User: The target is a LuxR family transcriptional regulator.

Target sequence: MINIILADDHNIIRTSLKALIEKHEGIKVVAEVSDGSAVLELLEKGLKADIILSDILMPQLDGISLTSQIKARGYETKVVVLSILDDEKYASNAFVSGAFAYLSKDIEEDELLFCLQHVMKGKRYLSSNLCISILERFNTQLNMLAQKSSNKINFTEREINVLTLISEGLTNQEIADKLYLSRRTVESQREALISKTGTKNSASLVRFAMINGYVL

Starting minibinder: SDGDGTPAERKADKEKLIKVFIRVYRLIHRLKHGKPGLAYNISQLEDNLAALKELYARAEKKSKKELLALIRQAEAQLKISRKQLKKDNN

Structure prediction before any mutation:
Amino acid sequence: MINIILADDHNIIRTSLKALIEKHEGIKVVAEVSDGSAVLELLEKGLKADIILSDILMPQLDGISLTSQIKARGYETKVVVLSILDDEKYASNAFVSGAFAYLSKDIEEDELLFCLQHVMKGKRYLSSNLCISILERFNTQLNMLAQKSSNKINFTEREINVLTLISEGLTNQEIADKLYLSRRTVESQREALISKTGTKNSASLVRFAMINGYVL
Amino acid sequence: SDGDGTPAERKADKEKLIKVFIRVYRLIHRLKHGKPGLAYNISQLEDNLAALKELYARAEKKSKKELLALIRQAEAQLKISRKQLKKDNN
């Protein structure tokens, strides 16, 4: 009932998938190919298939590019991507390109069969392990954004003292006198602070320090 | 040797072979693309490559060419990745 094209450039994997899928009487592998261009040739010649079960990493035309071509050419055949790649970027790209599912290549038999039946109903699917991986990466990205927005620079006690006196409006000579330094040393430390904070000048340095709570 | 062991042992070997094949291929890809955990991924590839070599020795003749190709890819990638790990530790 479900007619499948298998597209994978590894004979060992493709043979194993065919054997796994065809254990179920409602599913038939109608073609096996090793690249995405061969899938397009079969469809152009009129091969009828419900699902293309495709690897991403294939010669000639990869599985994401194949997915885009299936959509662009208006074929009704649904693409289910099987991948060794668990990076959310690949899954996102597959769905944007028109895929109905993105699965880990080591997916268990029962989950694969559920996915194929779900896709035949016009629904989309992402394998359980990949869902969890994406949630974990999303949480990591939220933590990095929170850390970046709180954006703390570690200043030494000397650096805070110089920064404070700059913010109070003291001249380089006045700061030098107060800290028992030469004027040239104060000029150097001011430039180092500008560089360390990524600001453009003393005025933007002071604004940065006040906004971020390094000085009163 | 061609399919050594009992039928149950050959079936178990075949199932294990598919899983190990996928793991080795994934680890090669992670290492080639500089994914995090360089030392961990090297160690994992070393372990799974050893298992793949044992399965290769017992594998059916029709599978041996593809398995040998993957073994060679893994060995080549380990050489590159071990050099990178040495640089990172210096």

Every structure and every verdict on binding here is predicted, not measured.

What happens if the binder takes I to D at position 18, I to W at position 22 and R to Y at position 26?

Advisor: The mutant is predicted to bind far more weakly and cannot be placed reliably. Originally, binder I18 and I22 cover target I12, I13 and S16, while binder R26 pairs with target D106. A charge beside that largely nonpolar patch, extra bulk and a lost salt bridge could all contribute.

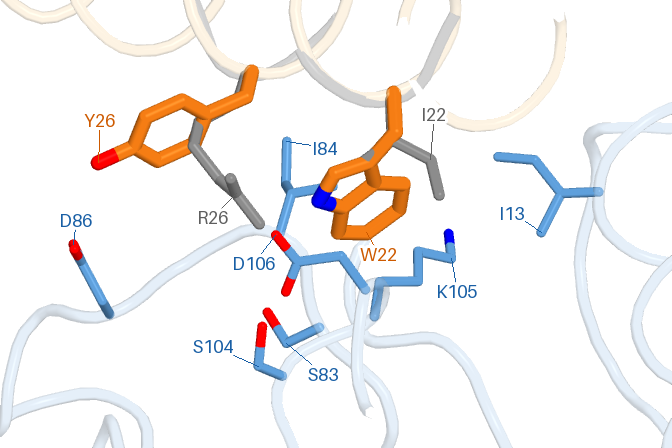
Binder W22 and Y26 (orange) replace I22 and R26 (gray), overlaid on the earlier pose near target I13, I84 and D106 (blue). These views use one predicted model apiece and draw its polar contacts as dashes; the discussion ignores those that don't recur across predictions.

User: And Y to I at position 25 with E to F at position 66?

Advisor: These mutations are predicted to be very harmful, leaving no dependable pose. Binder E66 hydrogen-bonds to the backbone of target N11 and I12, which a phenylalanine side chain cannot do.

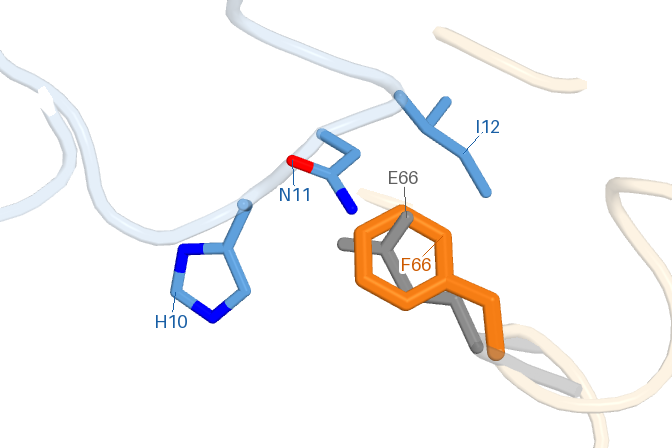
Binder F66 replaces E66, overlaid on the earlier pose near target H10, N11 and I12.

User: What about Y to Q at position 25?

Advisor: It is predicted to be helpful and gives the new running best. Binder Y25 rests against target H10 and I84. Glutamine keeps the I84 contact and hydrogen-bonds to H10, which may explain the gain.

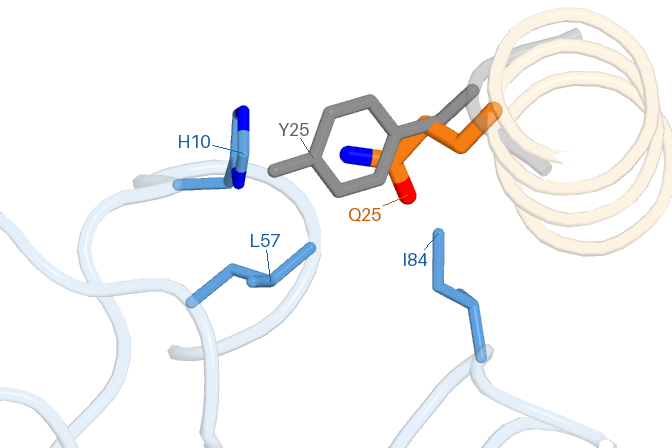
Binder Q25 replaces Y25 near target H10, L57 and I84.

User: F to Y at position 21 with E to D at position 66?

Advisor: Binding is predicted to be weaker. Binder Y21 keeps the ring's contacts, but D66 holds only a hydrogen bond to the target's I12 backbone. Aspartate has the same charge, so its shorter reach is a likely problem.

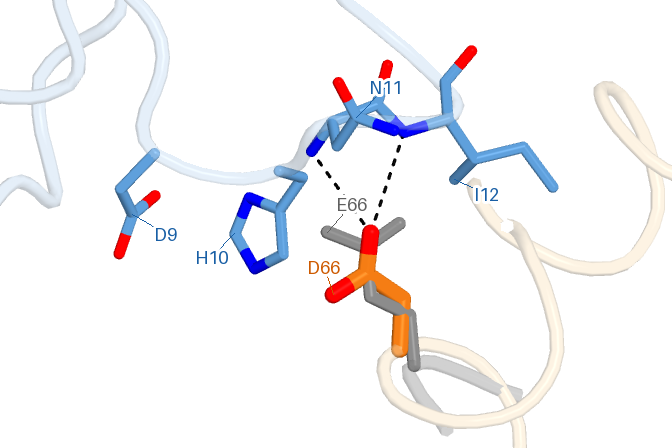
Binder D66 replaces E66 near target H10, N11 and I12.

User: I to T at position 18 with F to L at position 21?

Advisor: The pair is predicted to be harmful. Binder T18 hydrogen-bonds to target S16 but leaves I12, and binder L21 loses target H10 and I13. Binder E66 also loosens, and new packing by binder L17 and Q25 apparently cannot compensate.

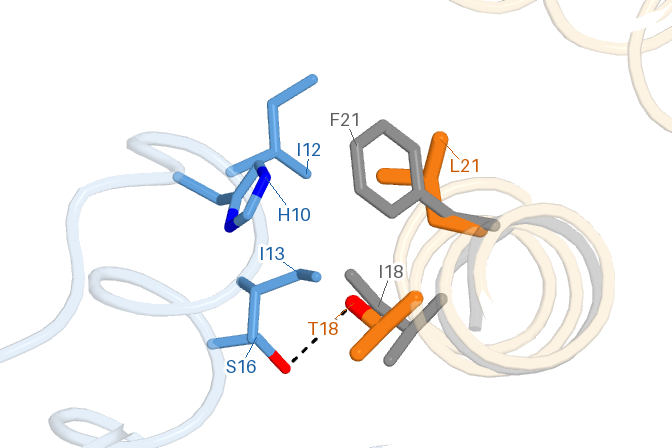
Binder T18 and L21 replace I18 and F21 near target H10, I12, I13 and S16.

User: How about R to M at position 26 and E to K at position 66?

Advisor: Much weaker binding is predicted, with the placement uncertain. Methionine cannot reproduce arginine's salt bridge to target D106 or its hydrogen bonds to target S104 and the I84 backbone. Lysine cannot accept backbone hydrogen bonds as glutamate can.

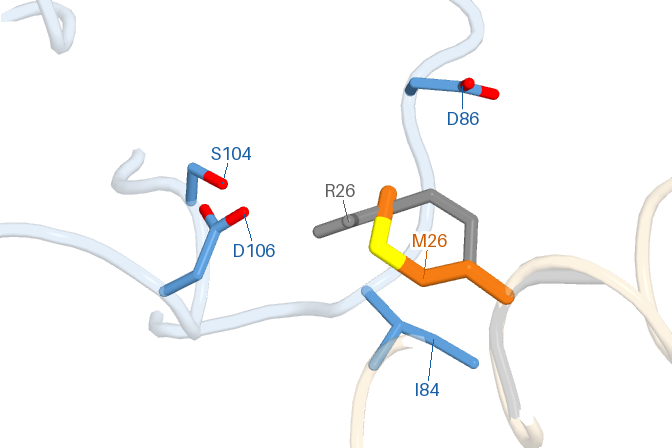
Binder M26 replaces R26, overlaid on the earlier pose near target I84, S104 and D106.

User: K to R at position 35 with E to S at position 66?

Advisor: This mutant is predicted to bind more weakly. Binder position 35 switches its salt bridge from target D87 to D86 and nears the target's like-charged R137. Binder S66 touches target I12 without the backbone hydrogen bonds. Either change could be responsible.

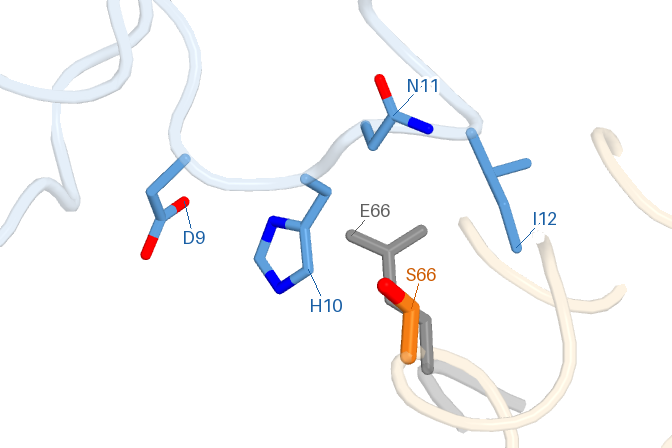
Binder S66 replaces E66 near target H10, N11 and I12.

User: F to I at position 21, R to H at position 26 and E to G at position 66?

Advisor: Together they are predicted to be very harmful, and no trustworthy pose emerges. The binder probably cannot spare its ring against target H10, I12 and I13, its bridge to target D106 and its glutamate hydrogen bonds all at once.

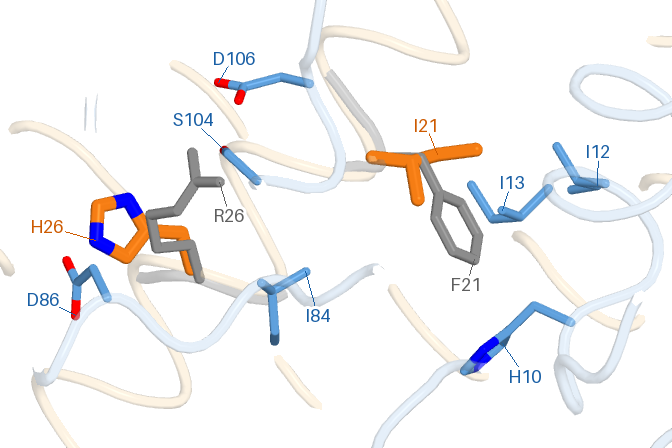
Binder I21 and H26 replace F21 and R26, overlaid on the earlier pose near target H10, I13 and D106.

User: I to W at position 18 and L to W at position 67?

Advisor: The prediction is weaker binding. Binder W18 trades target I12 for L17. Binder W67 still meets target I12, but binder S63 no longer does, suggesting that the large rings disturb the fit there.

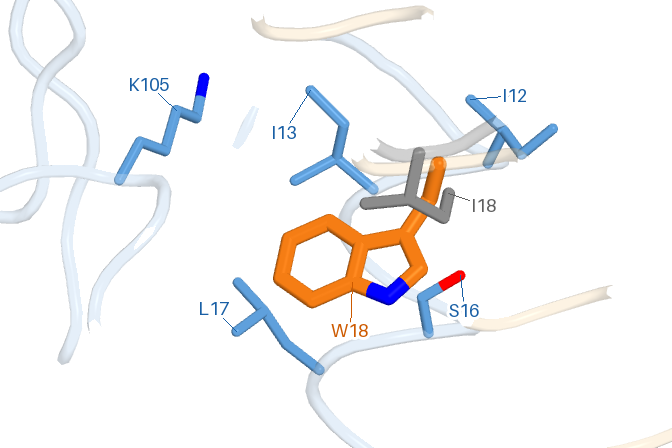
Binder W18 replaces I18 near target I12, S16 and L17.

User: I to F at position 22, Q to I at position 25 and R to Y at position 30?

Advisor: That combination is predicted to be very harmful, and the pose shifts. Binder F22 and I25 still pack against the target, but the hydrogen bond to target H10 disappears, and binder Y30 only grazes target D86, formerly a salt-bridge partner. Those polar losses may matter.

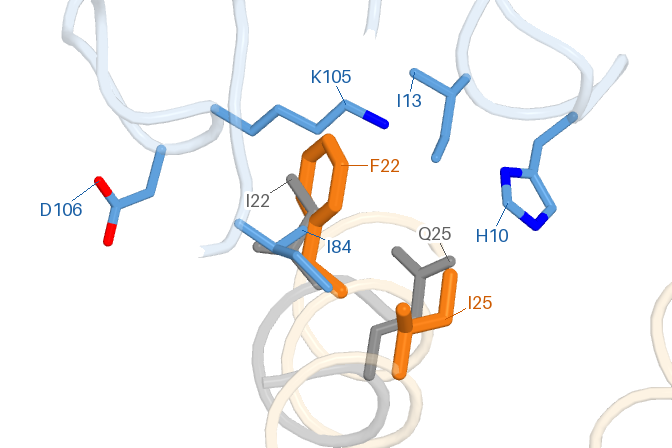
Binder F22 and I25 replace I22 and Q25 near target H10, I13, I84 and K105.

User: F to Y at position 21 with E to H at position 66?

Advisor: The mutant is predicted to bind much more weakly. Binder Y21 and H66 hydrogen-bond to target H10 and N11 respectively, but this seems a poor substitute for glutamate's hold on the target backbone.

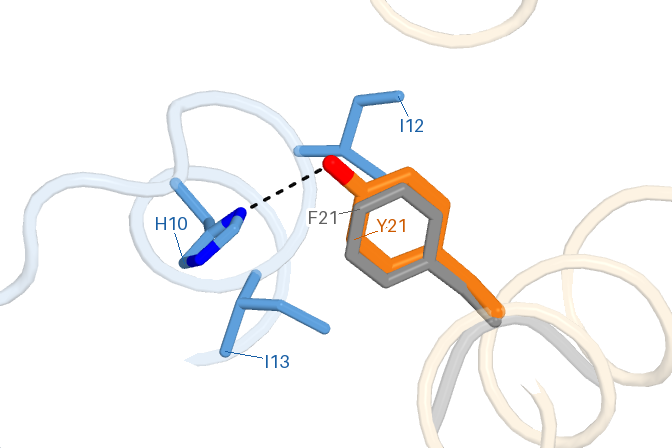
Binder Y21 replaces F21 near target H10, I12 and I13.

User: K to F at position 14 with I to V at position 18?

Advisor: Tighter binding is predicted, and both mutations join the running best. Binder K14 has no lasting contact, whereas F14 lies across target I12, T15 and S16. The smaller binder V18 keeps only target S16. The added packing plausibly helps, though neither mutation appears alone.

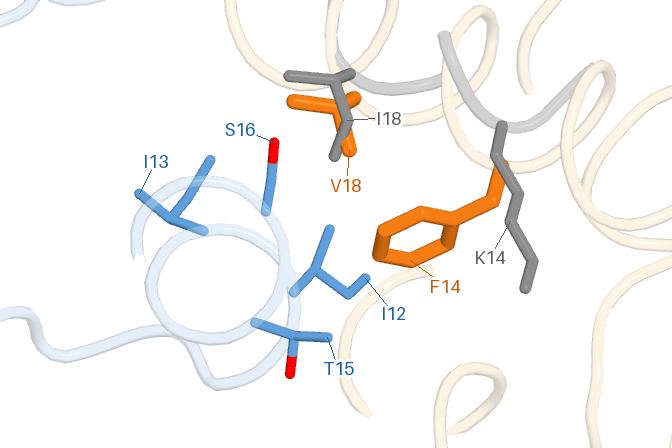
Binder F14 and V18 replace K14 and I18 near target I12, T15 and S16.

User: F to H at position 14, I to N at position 22 and Q to T at position 25?

Advisor: These are predicted to be harmful. Binder H14 merely brushes target S16, which binder V18 now misses. Binder N22 trades target I13 for I84, where binder T25 stays. Poorer cover of the target's nonpolar I12 and I13 may be the cause.

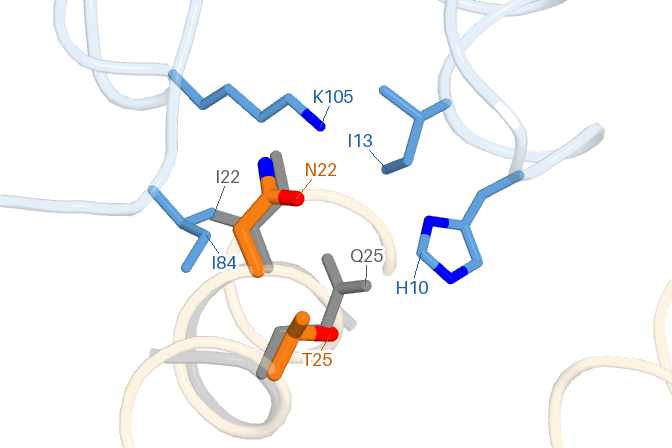
Binder N22 and T25 replace I22 and Q25 near target I13, I84 and K105.

User: V to M at position 18 with S to V at position 63?

Advisor: Binding is predicted to be far weaker. Binder M18 extends to target L17, and binder F14 loses target I12, which binder V63 still touches. Crowding is possible, but the contacts hardly explain so large a drop.

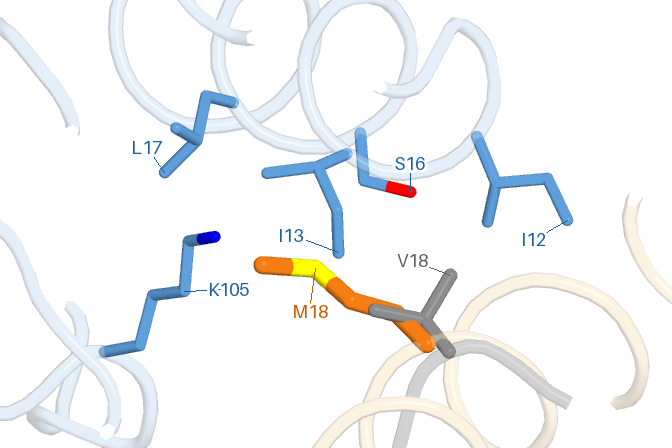
Binder M18 replaces V18 near target I12, S16 and L17.

User: Q to L at position 25, S to N at position 63 and L to T at position 67?

Advisor: The set is predicted to be helpful, and all three enter the running best. By now binder Q25 touches only target I84, while leucine packs against target H10 too. Binder N63 stays on target I12, and binder T67 largely withdraws. Leucine's packing may contribute, but its effect is not isolated.

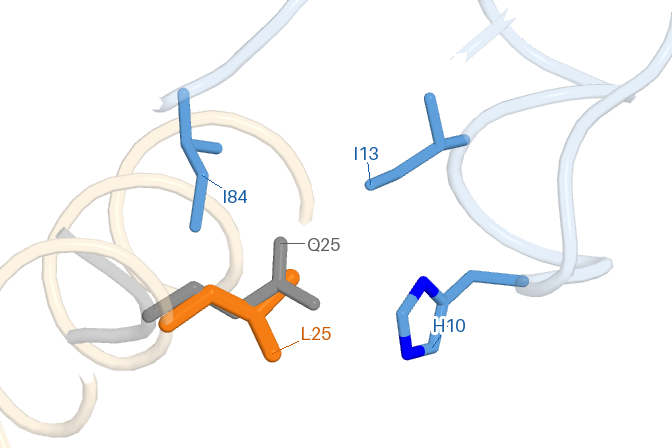
Binder L25 replaces Q25 near target H10, I13 and I84.

User: V to N at position 18, R to Y at position 26 and N to L at position 63?

Advisor: This mutant is predicted to bind far more weakly. Binder N18 and Y26 hydrogen-bond to target S16 and D86 respectively. Losing arginine's links to target D106 and the I84 backbone probably outweighs that, and binder L63 scarcely reaches target I12.

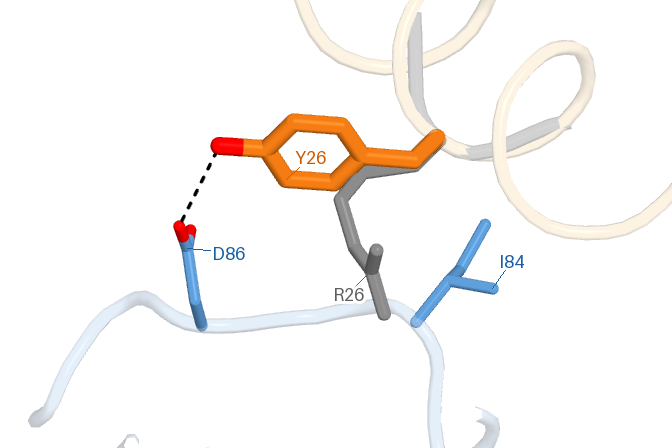
Binder Y26 replaces R26 near target I84 and D86, with the old binder overlaid on the new pose.

User: N to H at position 63?

Advisor: It is predicted to be harmless but no real gain, so the running best keeps N63. Both side chains rest on target I12, apparently about equally well.

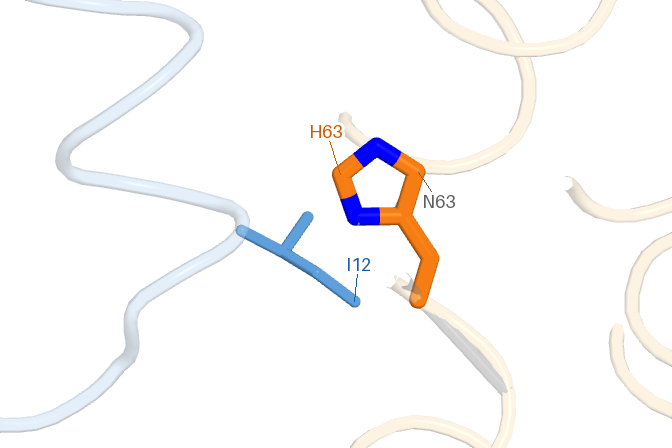
Binder H63 replaces N63 near target I12, with the old binder overlaid on the new pose.

User: F to L at position 14, V to L at position 18 and E to R at position 66?

Advisor: They are predicted to be very harmful. Binder L18 gains target I13, but binder L14 only skims target S16, and binder R66 touches target I12 without the backbone hydrogen bonds. The losses likely dominate.

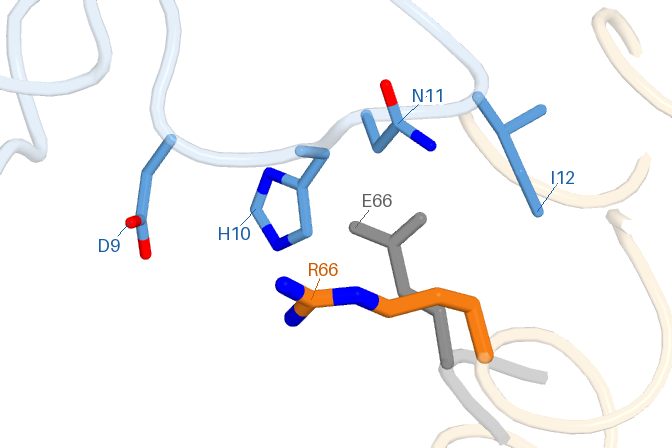
Binder R66 replaces E66 near target H10, N11 and I12.

User: Which design is best overall, and what does this target want?

Advisor: The best carries F14, V18, L25, N63 and T67, and is predicted to bind far more tightly than the start, with a confidently modelled interface.

Its sequence: SDGDGTPAERKADFEKLVKVFIRVLRLIHRLKHGKPGLAYNISQLEDNLAALKELYARAEKKNKKETLALIRQAEAQLKISRKQLKKDNN

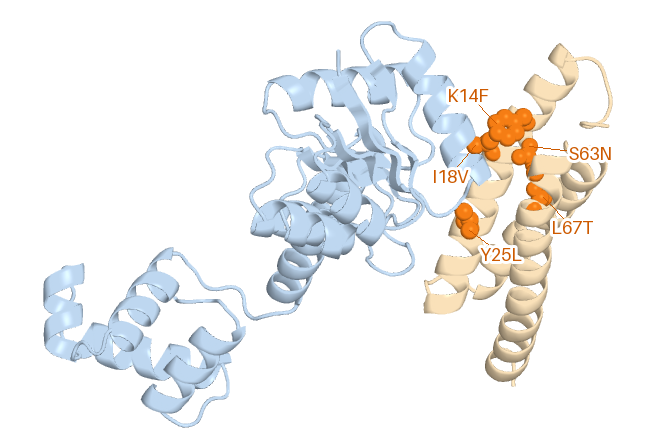
The whole final complex shows the target in pale blue, the binder in pale orange and side chains differing from the start as orange spheres.

On the binder's first helix, the predictions favor nonpolar packing: phenylalanines at 14 and 21 around target I12, compact V18 against target S16, I22 on target I13, and L25 against target H10 and I84.

They also favor keeping the binder's charged anchors. E66 on its third helix hydrogen-bonds to the backbone of target N11 and I12, while binder R26, R30 and the loop residue K35 pair with target D106, D86 and D87 respectively. Binder position 63 accepts asparagine or histidine.

The predictions disfavor replacing binder E66 or R26, losing either phenylalanine, or putting a bulky residue at position 18, though each of these lessons rests on mutants with several changes.